Mutating a nanobody against a leucine-rich repeat protein

The target is leucine-rich repeat-containing protein 74A-like from Percomorphaceae, possibly just one domain of it: MLGRSCLEFLDLSWNRLRGASSLFAALKVNSTLKQLLLSHSSLGGTEAKCLSQALTENRTLELLDLSANTMDDEAAGLLSLGLTSNPTLRVLKLVYNPMTNTGALSLLKAALSNKSALENLDISSVFVNEDFVEMLTEARRRRRPALDVQHSAMSFVTRNLTALQVFKESLAERNMSVMDFFKALDKEGSRQVSTADFRKAVKEANLPLDQHQLGWLVRKFDGKCTCRIAYSQFADI

The starting binder is a nanobody of 115 residues: QVQLQESGGGLVQAGGSLRLSCAVSGILVSRSNNYWYRQAPGKQRELVAIIEPGGSTGYADSAKGRFTISRDNTKNTVYLQMDNLKPEDTAVYYCNAVSVEDNYWGQGTQVTVSS

Modelled complex:
């Protein structure tokens, strides 16, 4: 029985768990388990409620991996209740769950609780908004410099869509097309330019693209990562 | 209004193949995480595959090597190619799109694999 075992590590990942509530009831009273891996285990809101209750009482678990389950924003909210009052969990992984910024924000607020000792929150597949990033940045600056949160950025996705628009509009202000820009850069007439020369030319022209926007623009033009841009295919961009 | 419409399910013999499609309107598949889930009768919904905006993919262990998730951004459509199908693959398959603020599900398509 988990509640009275000497086990410090338990990997139940890739299992269709029957009686997950029994596992979490045992976790509630267990004092030996440090790491629990439950990735790809079909866990959702019902399990999140039970697990949250276990986290309010458990004082030994340090790593919990719930990646690749069905933890949506409601499940994240339920988990955040237990996380708020748990002083021993250090790592929580929730990659590849159908969670939005709402769930991510619930988890961040719980991780920033005075009682929480969380050091790593891995939600690296979850897009977050500006309010989330501001809250994390301020918390890291003031109280929690060691807290590491992995997430996807909304500005990253938005910048991919706007990076091309920024590029085209800034060139149009100079009466240049995208093709004109590439042709001016292609001194040898090879109909290709290196990605390094492209990056340099963008910086030298002082186009209003940051490093993230420039990086995604390069990937758009060199989708096969050859380090060359065969630009004649972009004539009608 | 965001809509996800699955198609391509049906009855197939064990060892056969099916290609599922998820046509998306109202959001761009290039700007969301796109998932395939499945739910067999009497079981919980489980993750099958994911494709991220940058093209990175992931698979459940039961699908790895047999299923391939892909995306066509010009048709705004996500695909699941399922090869070497087994009776235990019988389920309703759902597509799911998750962005910053929104989580959308399709209605599902039935896949039945006969022995």
């Amino acid at each position: 029985m988990l509640g009275r075992s000497c086990l410090e590590f338990l990997d139940l990942s890739w299992n269709r768990l029957r009686g997950a509530s029994s596992l979490f009831a045992a976790l509630k009273v267990n004092s030996t388990l440090k790491q629990l891996l439950l990735s790809h285990s079909s866990l959702g809101g019902t399990e999140a409620k039970c697990l949250s209750q276990a986290l309010t009482e458990n004082r030994t678990l340090e790593l919990l991996d719930l990646s690749a389950n069905t933890m949506d924003d409601e499940a994240a909210g339920l988990l955040s209740l237990g996380l708020t009052s748990n002083p021993t969990l250090r790592v929580l992984k929730l990659v590849y769950n159908p969670m939005t910024n709402t769930g991510a924000l619930s988890l961040l607020k719980a991780a920033l609780s005075n009682k929480s000792a969380l050091e790593n929150l891995d939600i690296s597949s979850v897009f977050v908004n500006e309010d989330f990033v501001e809250m994390l940045t301020e918390a890291r600056r003031r109280r929690r410099p060691a807290l590491d949160v992995q997430h996807s950025a909304m500005s990253f996705v938005t910048r991919n869509l706007t990076a091309l628009q920024v590029f085209k509009e800034s060139l149009a202000e100079r009466n240049m097309s995208v093709m004109d820009f590439f042709k001016a850069l292609d001194k040898e007439g090879s109909r290709q330019v290196s990605t390094a020369d492209f990056r340099k030319a963008v910086k030298e022209a002082n186009l209003p693209l940051d490093q993230h926007q420039l990086g995604w623009l390069v990937r758009k033009f060199d989708g096969k990562c050859t380090c060359r841009i065969a630009y004649s295919q972009f004539a009608d961009i | 209004q965001v809509q996800l419409q699955e198609s391509g399910g049906g009855l197939v013999q064990a060892g056969g193949s099916l290609r599922l499609s998820c046509a998306v309107s109202g959001i761009l598949v290039s700007r969301s995480n796109n998932y395939w889930y499945r739910q067999a009768p009497g079981k919980q919904r489980e993750l099958v595959a994911i494709i991220e905006p940058g093209g990175s993919t992931g698979y459940a262990d039961s699908a790895k090597g047999r299923f391939t998730i892909s995306r066509d951004n010009t048709k705004n459509t996500v695909y699941l190619q399922m090869d070497n199908l087994k009776p235990e693959d019988t389920a309703v398959y759902y597509c799911n799109a998750v962005s910053v603020e929104d989580n959308y599900w399709g209605q599902g398509t039935q896949v039945t694999v006969s022995s």

All the structures and outcomes here are computed predictions, with no experimental affinity data behind them. Numbering runs sequentially along each chain and follows no antibody scheme.

The site is made largely of target loops. The nanobody's first two binding loops, CDR1 and CDR2, gather around the target's Tyr96 and Phe127, while CDR3 lies along Pro98, Asn101 and the stretch from Phe127 to Asn129. The framework takes part too, reaching the target's Trp14, Arg16, Glu47, Ala68 and Thr70. Each mutant is built on the current lead, the best design so far, and compared with it.

1. Owing to the mutation of Glu52 to Met in CDR2, the complex is predicted to weaken sharply. In the starting design, Glu52 rests against the target's Tyr96 and forms a hydrogen bond with it. With Met, the nanobody can no longer be placed on the target with any confidence. Met has similar reach but is uncharged and a poor hydrogen bond acceptor, which suggests that nonpolar contact with the tyrosine is not enough. Glu52 stays.

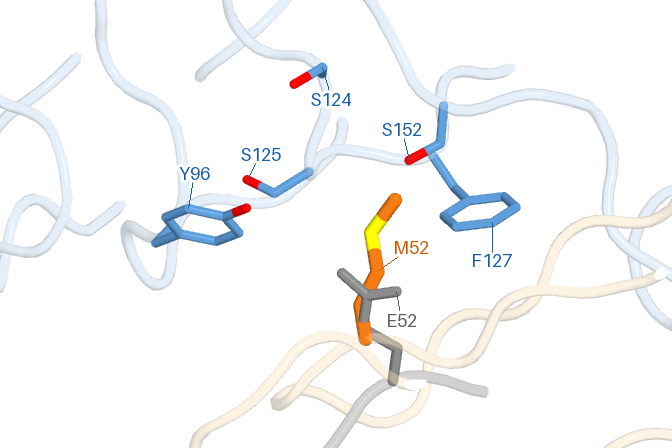
Glu52 to Met beside the target's Tyr96, Ser125 and Phe127, with the old side chain in gray, the new one in orange and target residues in blue. Only one of the repeated predictions is pictured each time, with dashes for its possible hydrogen bonds; the text counts only contacts that most of the models share.

2. With Val98 to Gln in CDR3, engagement with the target likely fades a great deal. Val98 sits against the target's Pro98, a compact nonpolar side chain meeting a nonpolar ring, and the mutant has no reliable binding arrangement. Gln is longer and ends in an amide that needs hydrogen bond partners, so it probably suits this spot in neither shape nor polarity. The starting design remains the current lead.

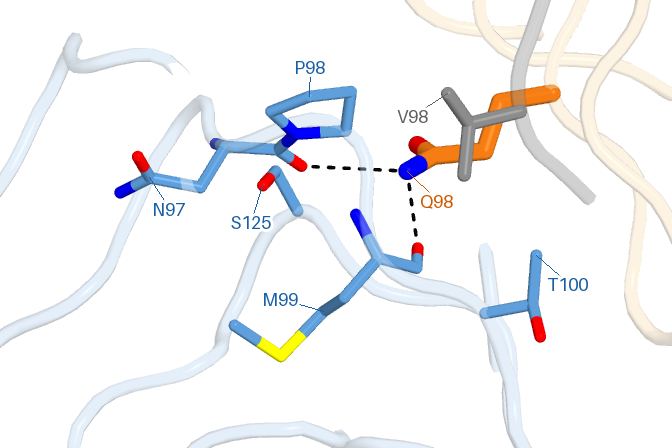
Val98 to Gln, with the target's Asn97, Pro98, Met99 and Thr100.

3. Val100 to Thr, also in CDR3, appears beneficial to predicted binding. Both residues make a backbone-to-backbone hydrogen bond with the target's Asn101 and nestle against Phe127, Val128 and Asn129, so the contacts at this position do not explain the gain. Thr keeps the branched shape of Val while swapping a methyl group for a hydroxyl, which may be more comfortable between two target asparagines. This mutant becomes the current lead, and Thr100 is carried forward.

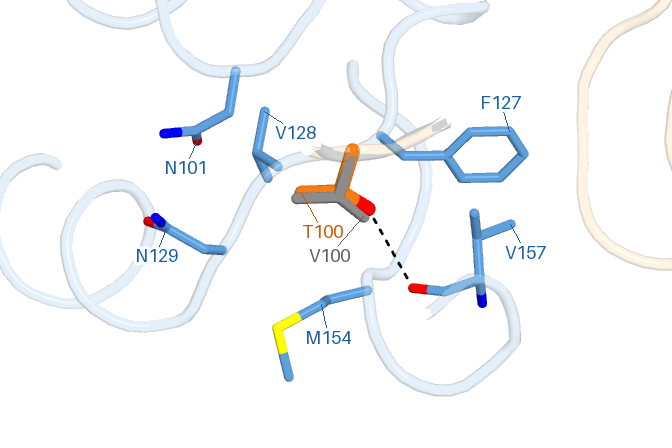
Val100 to Thr among the target's Asn101, Phe127, Val128 and Asn129, with the old binder laid onto the new pose.

4. Between the current lead and a mutant combining Ile27 to Leu with Ser99 to Asp, the better predicted binder is the lead. Ile27, in CDR1, only grazes the target's Pro208, and Leu finds no lasting partner. Ser99, in CDR3, brushes the target's Thr100, whereas Asp brushes Thr70, with the nanobody now in a different pose. A change in branching or an added negative charge could each upset the fit, but their effects cannot be separated here. Neither mutation is kept.

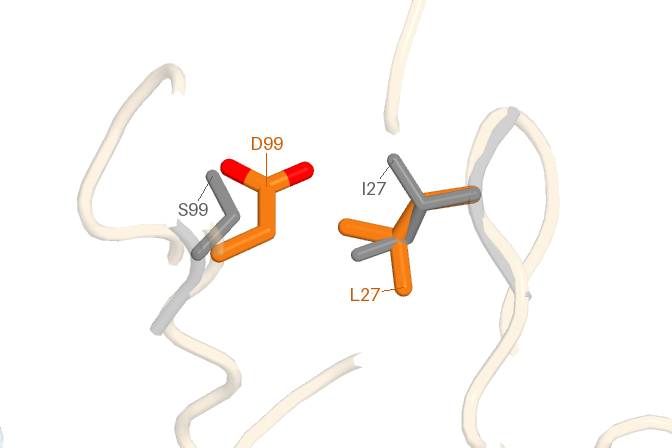
Ile27 to Leu and Ser99 to Asp, with the old binder laid onto the new pose and no target residue near enough to draw.

5. In silico, Pro53 to Ile should greatly lower affinity for the target. Pro53, in CDR2, lies against the target's Phe127, and no convincing complex emerges once it is replaced. Ile is hydrophobic too, so greasiness alone does not seem to satisfy this position. Proline's ring fits well against aromatic faces and restricts the backbone, and either property may matter, especially right next to the binder's Glu52. Pro53 is retained.

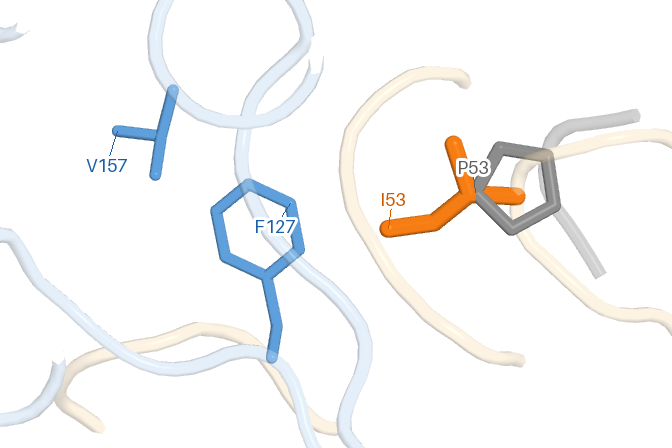
Pro53 to Ile, with the target's Phe127 and Val157.

6. Owing to Thr100 to Phe, the modelled complex becomes much weaker. Thr100 has its backbone bond to the target's Asn101 and its place against Phe127 to Asn129, while Phe holds no steady contact at all. The pose shifts and CDR1 suffers as well, losing Gly26's backbone bond to the target's Pro208, Leu28's contact with Glu169 and Ser30's hydrogen bond to Glu173. Since Val and Thr both fit at position 100, the likely problem is that an aromatic ring is too large. The lead keeps Thr100.

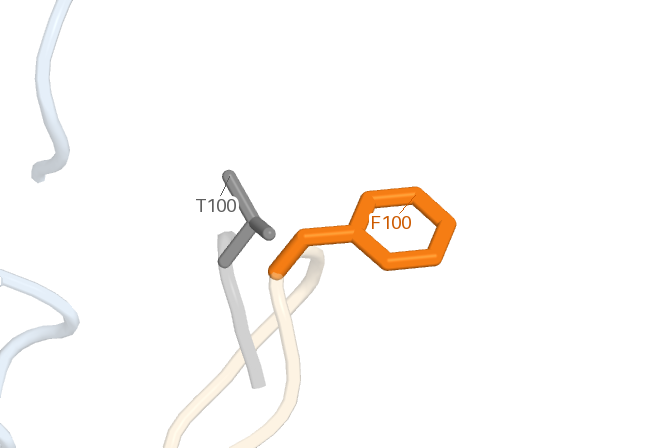
Thr100 to Phe, with the old binder laid onto the new pose and no target residue within drawing range.

7. With Ser30 to Lys in CDR1, predicted engagement with the target remains about steady. Ser30 hydrogen bonds to the target's Glu173. Lys forms salt bridges with Glu169 and Glu173, and the backbone of the binder's Gly26 picks up a hydrogen bond to Gln213. That looks like a gain on paper, but surface salt bridges often repay little more than the cost of shedding water and pinning down a flexible side chain, which may be the case here. The mutation is not adopted.

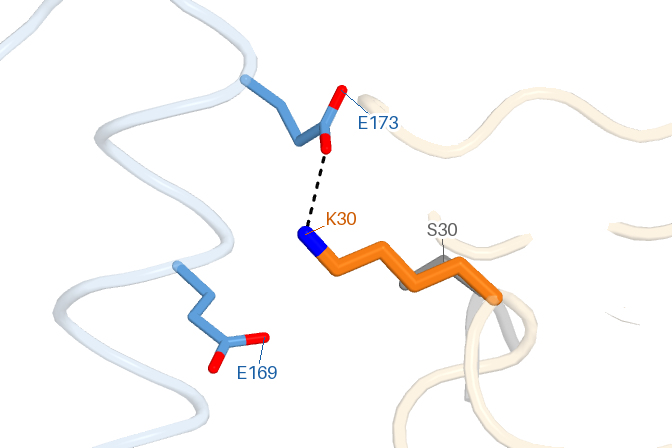
Ser30 to Lys, with the target's Glu169 and Glu173.

8. Arg31 to Lys together with Tyr59 to Glu appears detrimental to binding in the model. In the lead, Arg31 of CDR1 leans on the target's Val157 and forms a salt bridge with Glu169. Lys keeps the charge but makes no persistent contact. Tyr59 of CDR2 lightly touches the target's Trp14 and His40, while Glu ends up skimming Phe127 and Val157, a sign of how different the pose is. Losing arginine's broad, flat tip or trading an aromatic ring for an acid could be responsible, and this mutant cannot tell us which. Both are dropped.

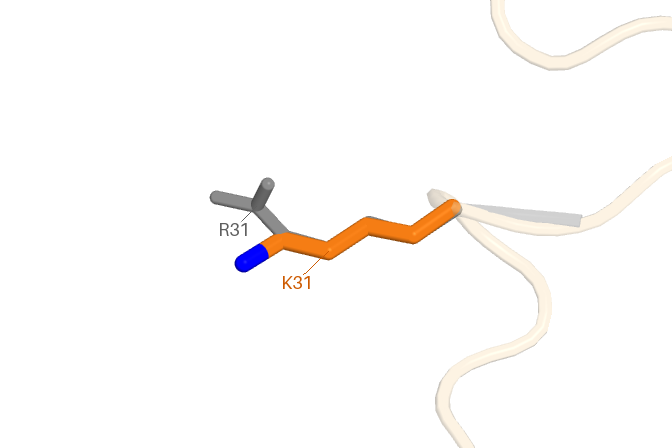
Arg31 to Lys, with the old binder laid onto the new pose and no target residue close enough to show.

9. Of the current lead and the Ser32 to Lys mutant, the lead is predicted to bind far better. Ser32, in CDR1, makes only glancing contact with the target's Phe127, yet with Lys there the nanobody has no dependable placement. A residue that contributes little may still have little room. A long, charged side chain plausibly crowds the surface around Phe127, which the binder's Asn33 and Pro53 also use. Ser32 stays.

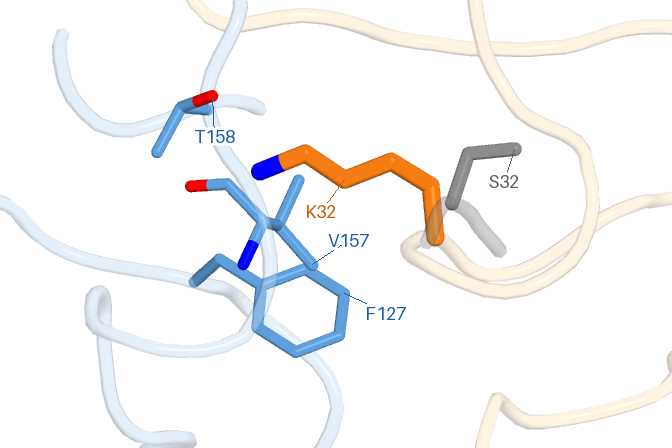
Ser32 to Lys near the target's Phe127, Val157 and Thr158, with the mutant laid onto the earlier design's pose.

10. In silico, Val98 to Tyr should lower affinity substantially. The contact between Val98 and the target's Pro98 gives way to a complex too uncertain to interpret. Aromatic rings often stack well on proline, but Tyr fares as poorly as Gln did. Both are larger than Val and both have polar tips, which points to a preference for something compact and nonpolar. The lead is unchanged.

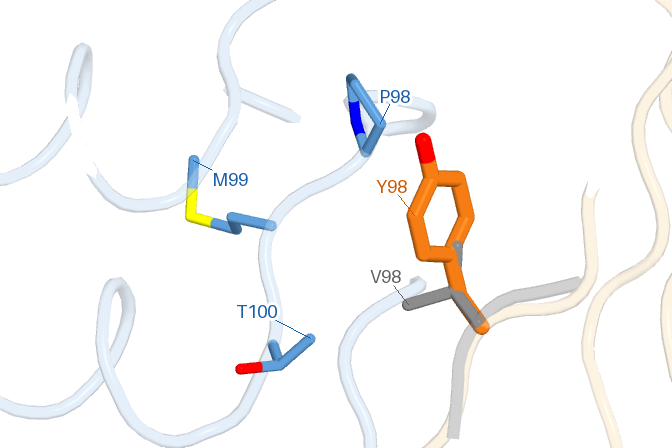
Val98 to Tyr, with the target's Pro98, Met99 and Thr100.

11. With Asp102 mutated to Gly in CDR3, the complex is expected to hold about as well as before. Either residue just skims the target's Thr100, so the acidic side chain seems dispensable. Elsewhere, the binder's Leu28 and Arg31 lose their contacts with Glu169, and Ser30 loses its bond to Glu173. That this costs so little hints, like the Ser30 mutant, that the target's acidic patch is not a major anchor. Asp102 remains in the lead.

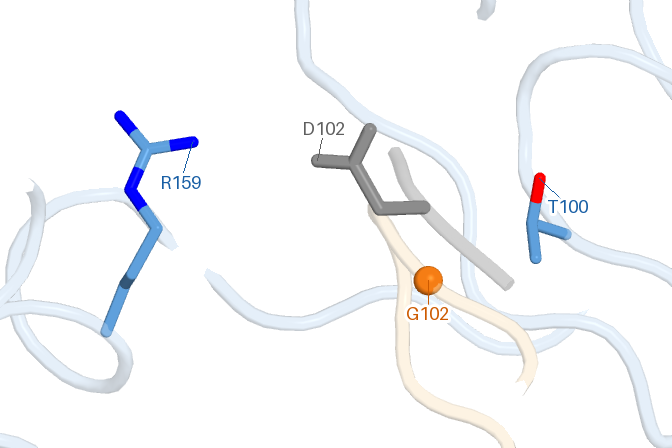
Asp102 to Gly, with the target's Thr100 and Arg159.

12. The Glu52 to Asn mutant's engagement with the target likely falls off steeply. Where Glu touches and hydrogen bonds to the target's Tyr96, Asn has no stable contact. The pose shifts, separating the binder's Gly26 from Pro208 and Leu28 from Glu169. An unfavorable approach between the binder's Arg38 and the target's Arg16 also disappears, but evidently does not compensate. Met offers length and Asn offers polarity, and neither suffices, so the position probably needs Glu's combination of reach and a charged acceptor. Glu52 is kept.

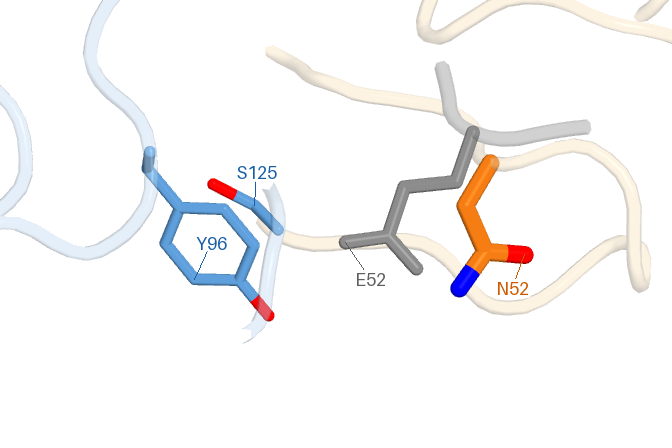
Glu52 to Asn, with the target's Tyr96 and Ser125.

13. Val98 to Gln, this time with Thr100 in the binder, again appears severely detrimental to predicted binding. The contact of Val with the target's Pro98 is given up, and no trustworthy arrangement takes its place. The improvement nearby in CDR3 does not seem to make position 98 any more tolerant of a longer, polar side chain. Val98 stays.

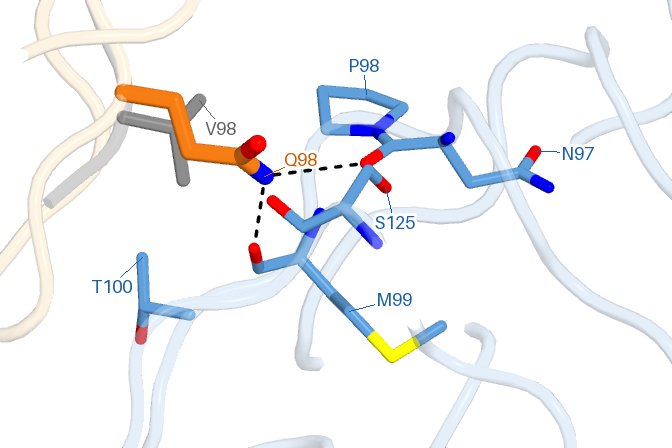
Val98 to Gln, shown with the target's Asn97, Pro98, Thr100 and Ser125.

14. Between the current lead and a mutant pairing Gly26 to Gln with Asp102 to Ser, the better predicted binder is the mutant, by a wide margin. Gly26 offers only a backbone hydrogen bond to the target's Pro208, whereas Gln lays its side chain against Trp216. The rest of CDR1 changes partners too. Ile27 now rests on the target's Asn160 and Thr162, Leu28's backbone hydrogen bonds to Asn160, and the contacts with Glu169 and Glu173 are gone. Ser102, like Asp, hardly touches the target's Thr100. The new contacts cluster in CDR1, but this comparison alone cannot divide the credit. Both mutations enter the new lead.

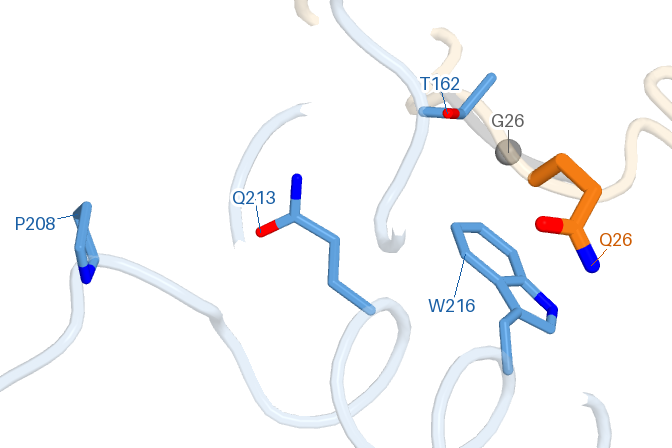
Gly26 to Gln, with the target's Thr162, Pro208, Gln213 and Trp216.

15. In silico, returning Gln26 to Gly should reduce affinity markedly. The contact with the target's Trp216 is replaced by a faint touch on Pro208. The pose shifts, Ile27 leaves Asn160 and Thr162, and Leu28 loses its backbone bond to Asn160. Because Ser102 is still present, this mutant isolates position 26 and shows that Ser102 cannot sustain the predicted gain alone. Gln probably helps seat the loop by giving the broad tryptophan ring a side chain to rest against. Gln26 is kept.

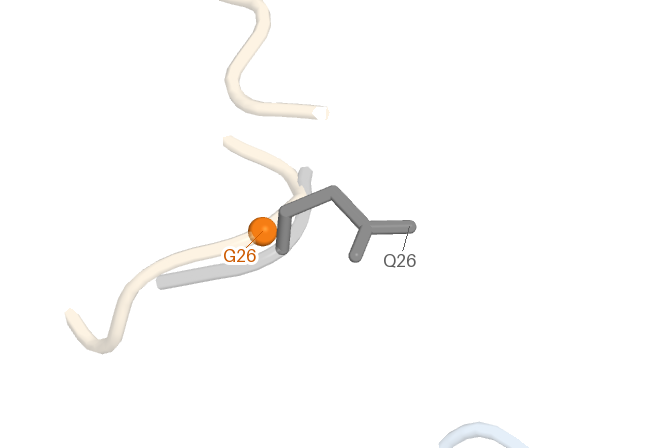
Gln26 to Gly, with the old binder laid onto the new pose and no target residue near enough to appear.

The best design overall is mutant 14, which carries Gly26 to Gln, Val100 to Thr and Asp102 to Ser. It has a confidently modelled interface and is predicted to bind far better than the starting nanobody.

Its sequence is: QVQLQESGGGLVQAGGSLRLSCAVSQILVSRSNNYWYRQAPGKQRELVAIIEPGGSTGYADSAKGRFTISRDNTKNTVYLQMDNLKPEDTAVYYCNAVSTESNYWGQGTQVTVSS

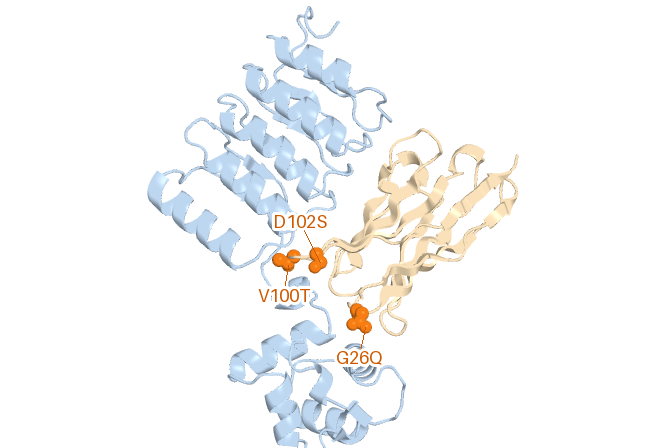
The whole final complex, with the target in pale blue, the binder in pale orange and the side chains that differ from the start as orange spheres.

So what does this target want from a binder? The predictions favor a close-fitting center, with Glu52 reaching the target's Tyr96, Pro53 against Phe127, and a compact, nonpolar Val98 on Pro98. At binder position 100 they favor a small branched residue, with Thr ahead of Val. In the final model, Thr100 keeps its contacts with Asn101 and Phe127 to Asn129, and also hydrogen bonds to the target's Thr158 and rests against Arg159.

In CDR1, the predictions favor Gln26 against the target's Trp216. In that arrangement, Ile27 lies on Asn160 and Thr162, and Leu28 sits among Asp210, His212, Gln213 and Trp216. Extra salt bridges to Glu169 and Glu173 bring no clear benefit, and position 102 appears to tolerate small residues with no charge.

The changes to avoid are larger, polar side chains at 98, an aromatic ring at 100, Lys at 32, Ile at 53, uncharged substitutes for Glu52, and Gly at 26. The paired changes at 27 and 99 and at 31 and 59 are also disfavored, though the responsible mutation in each pair is unknown.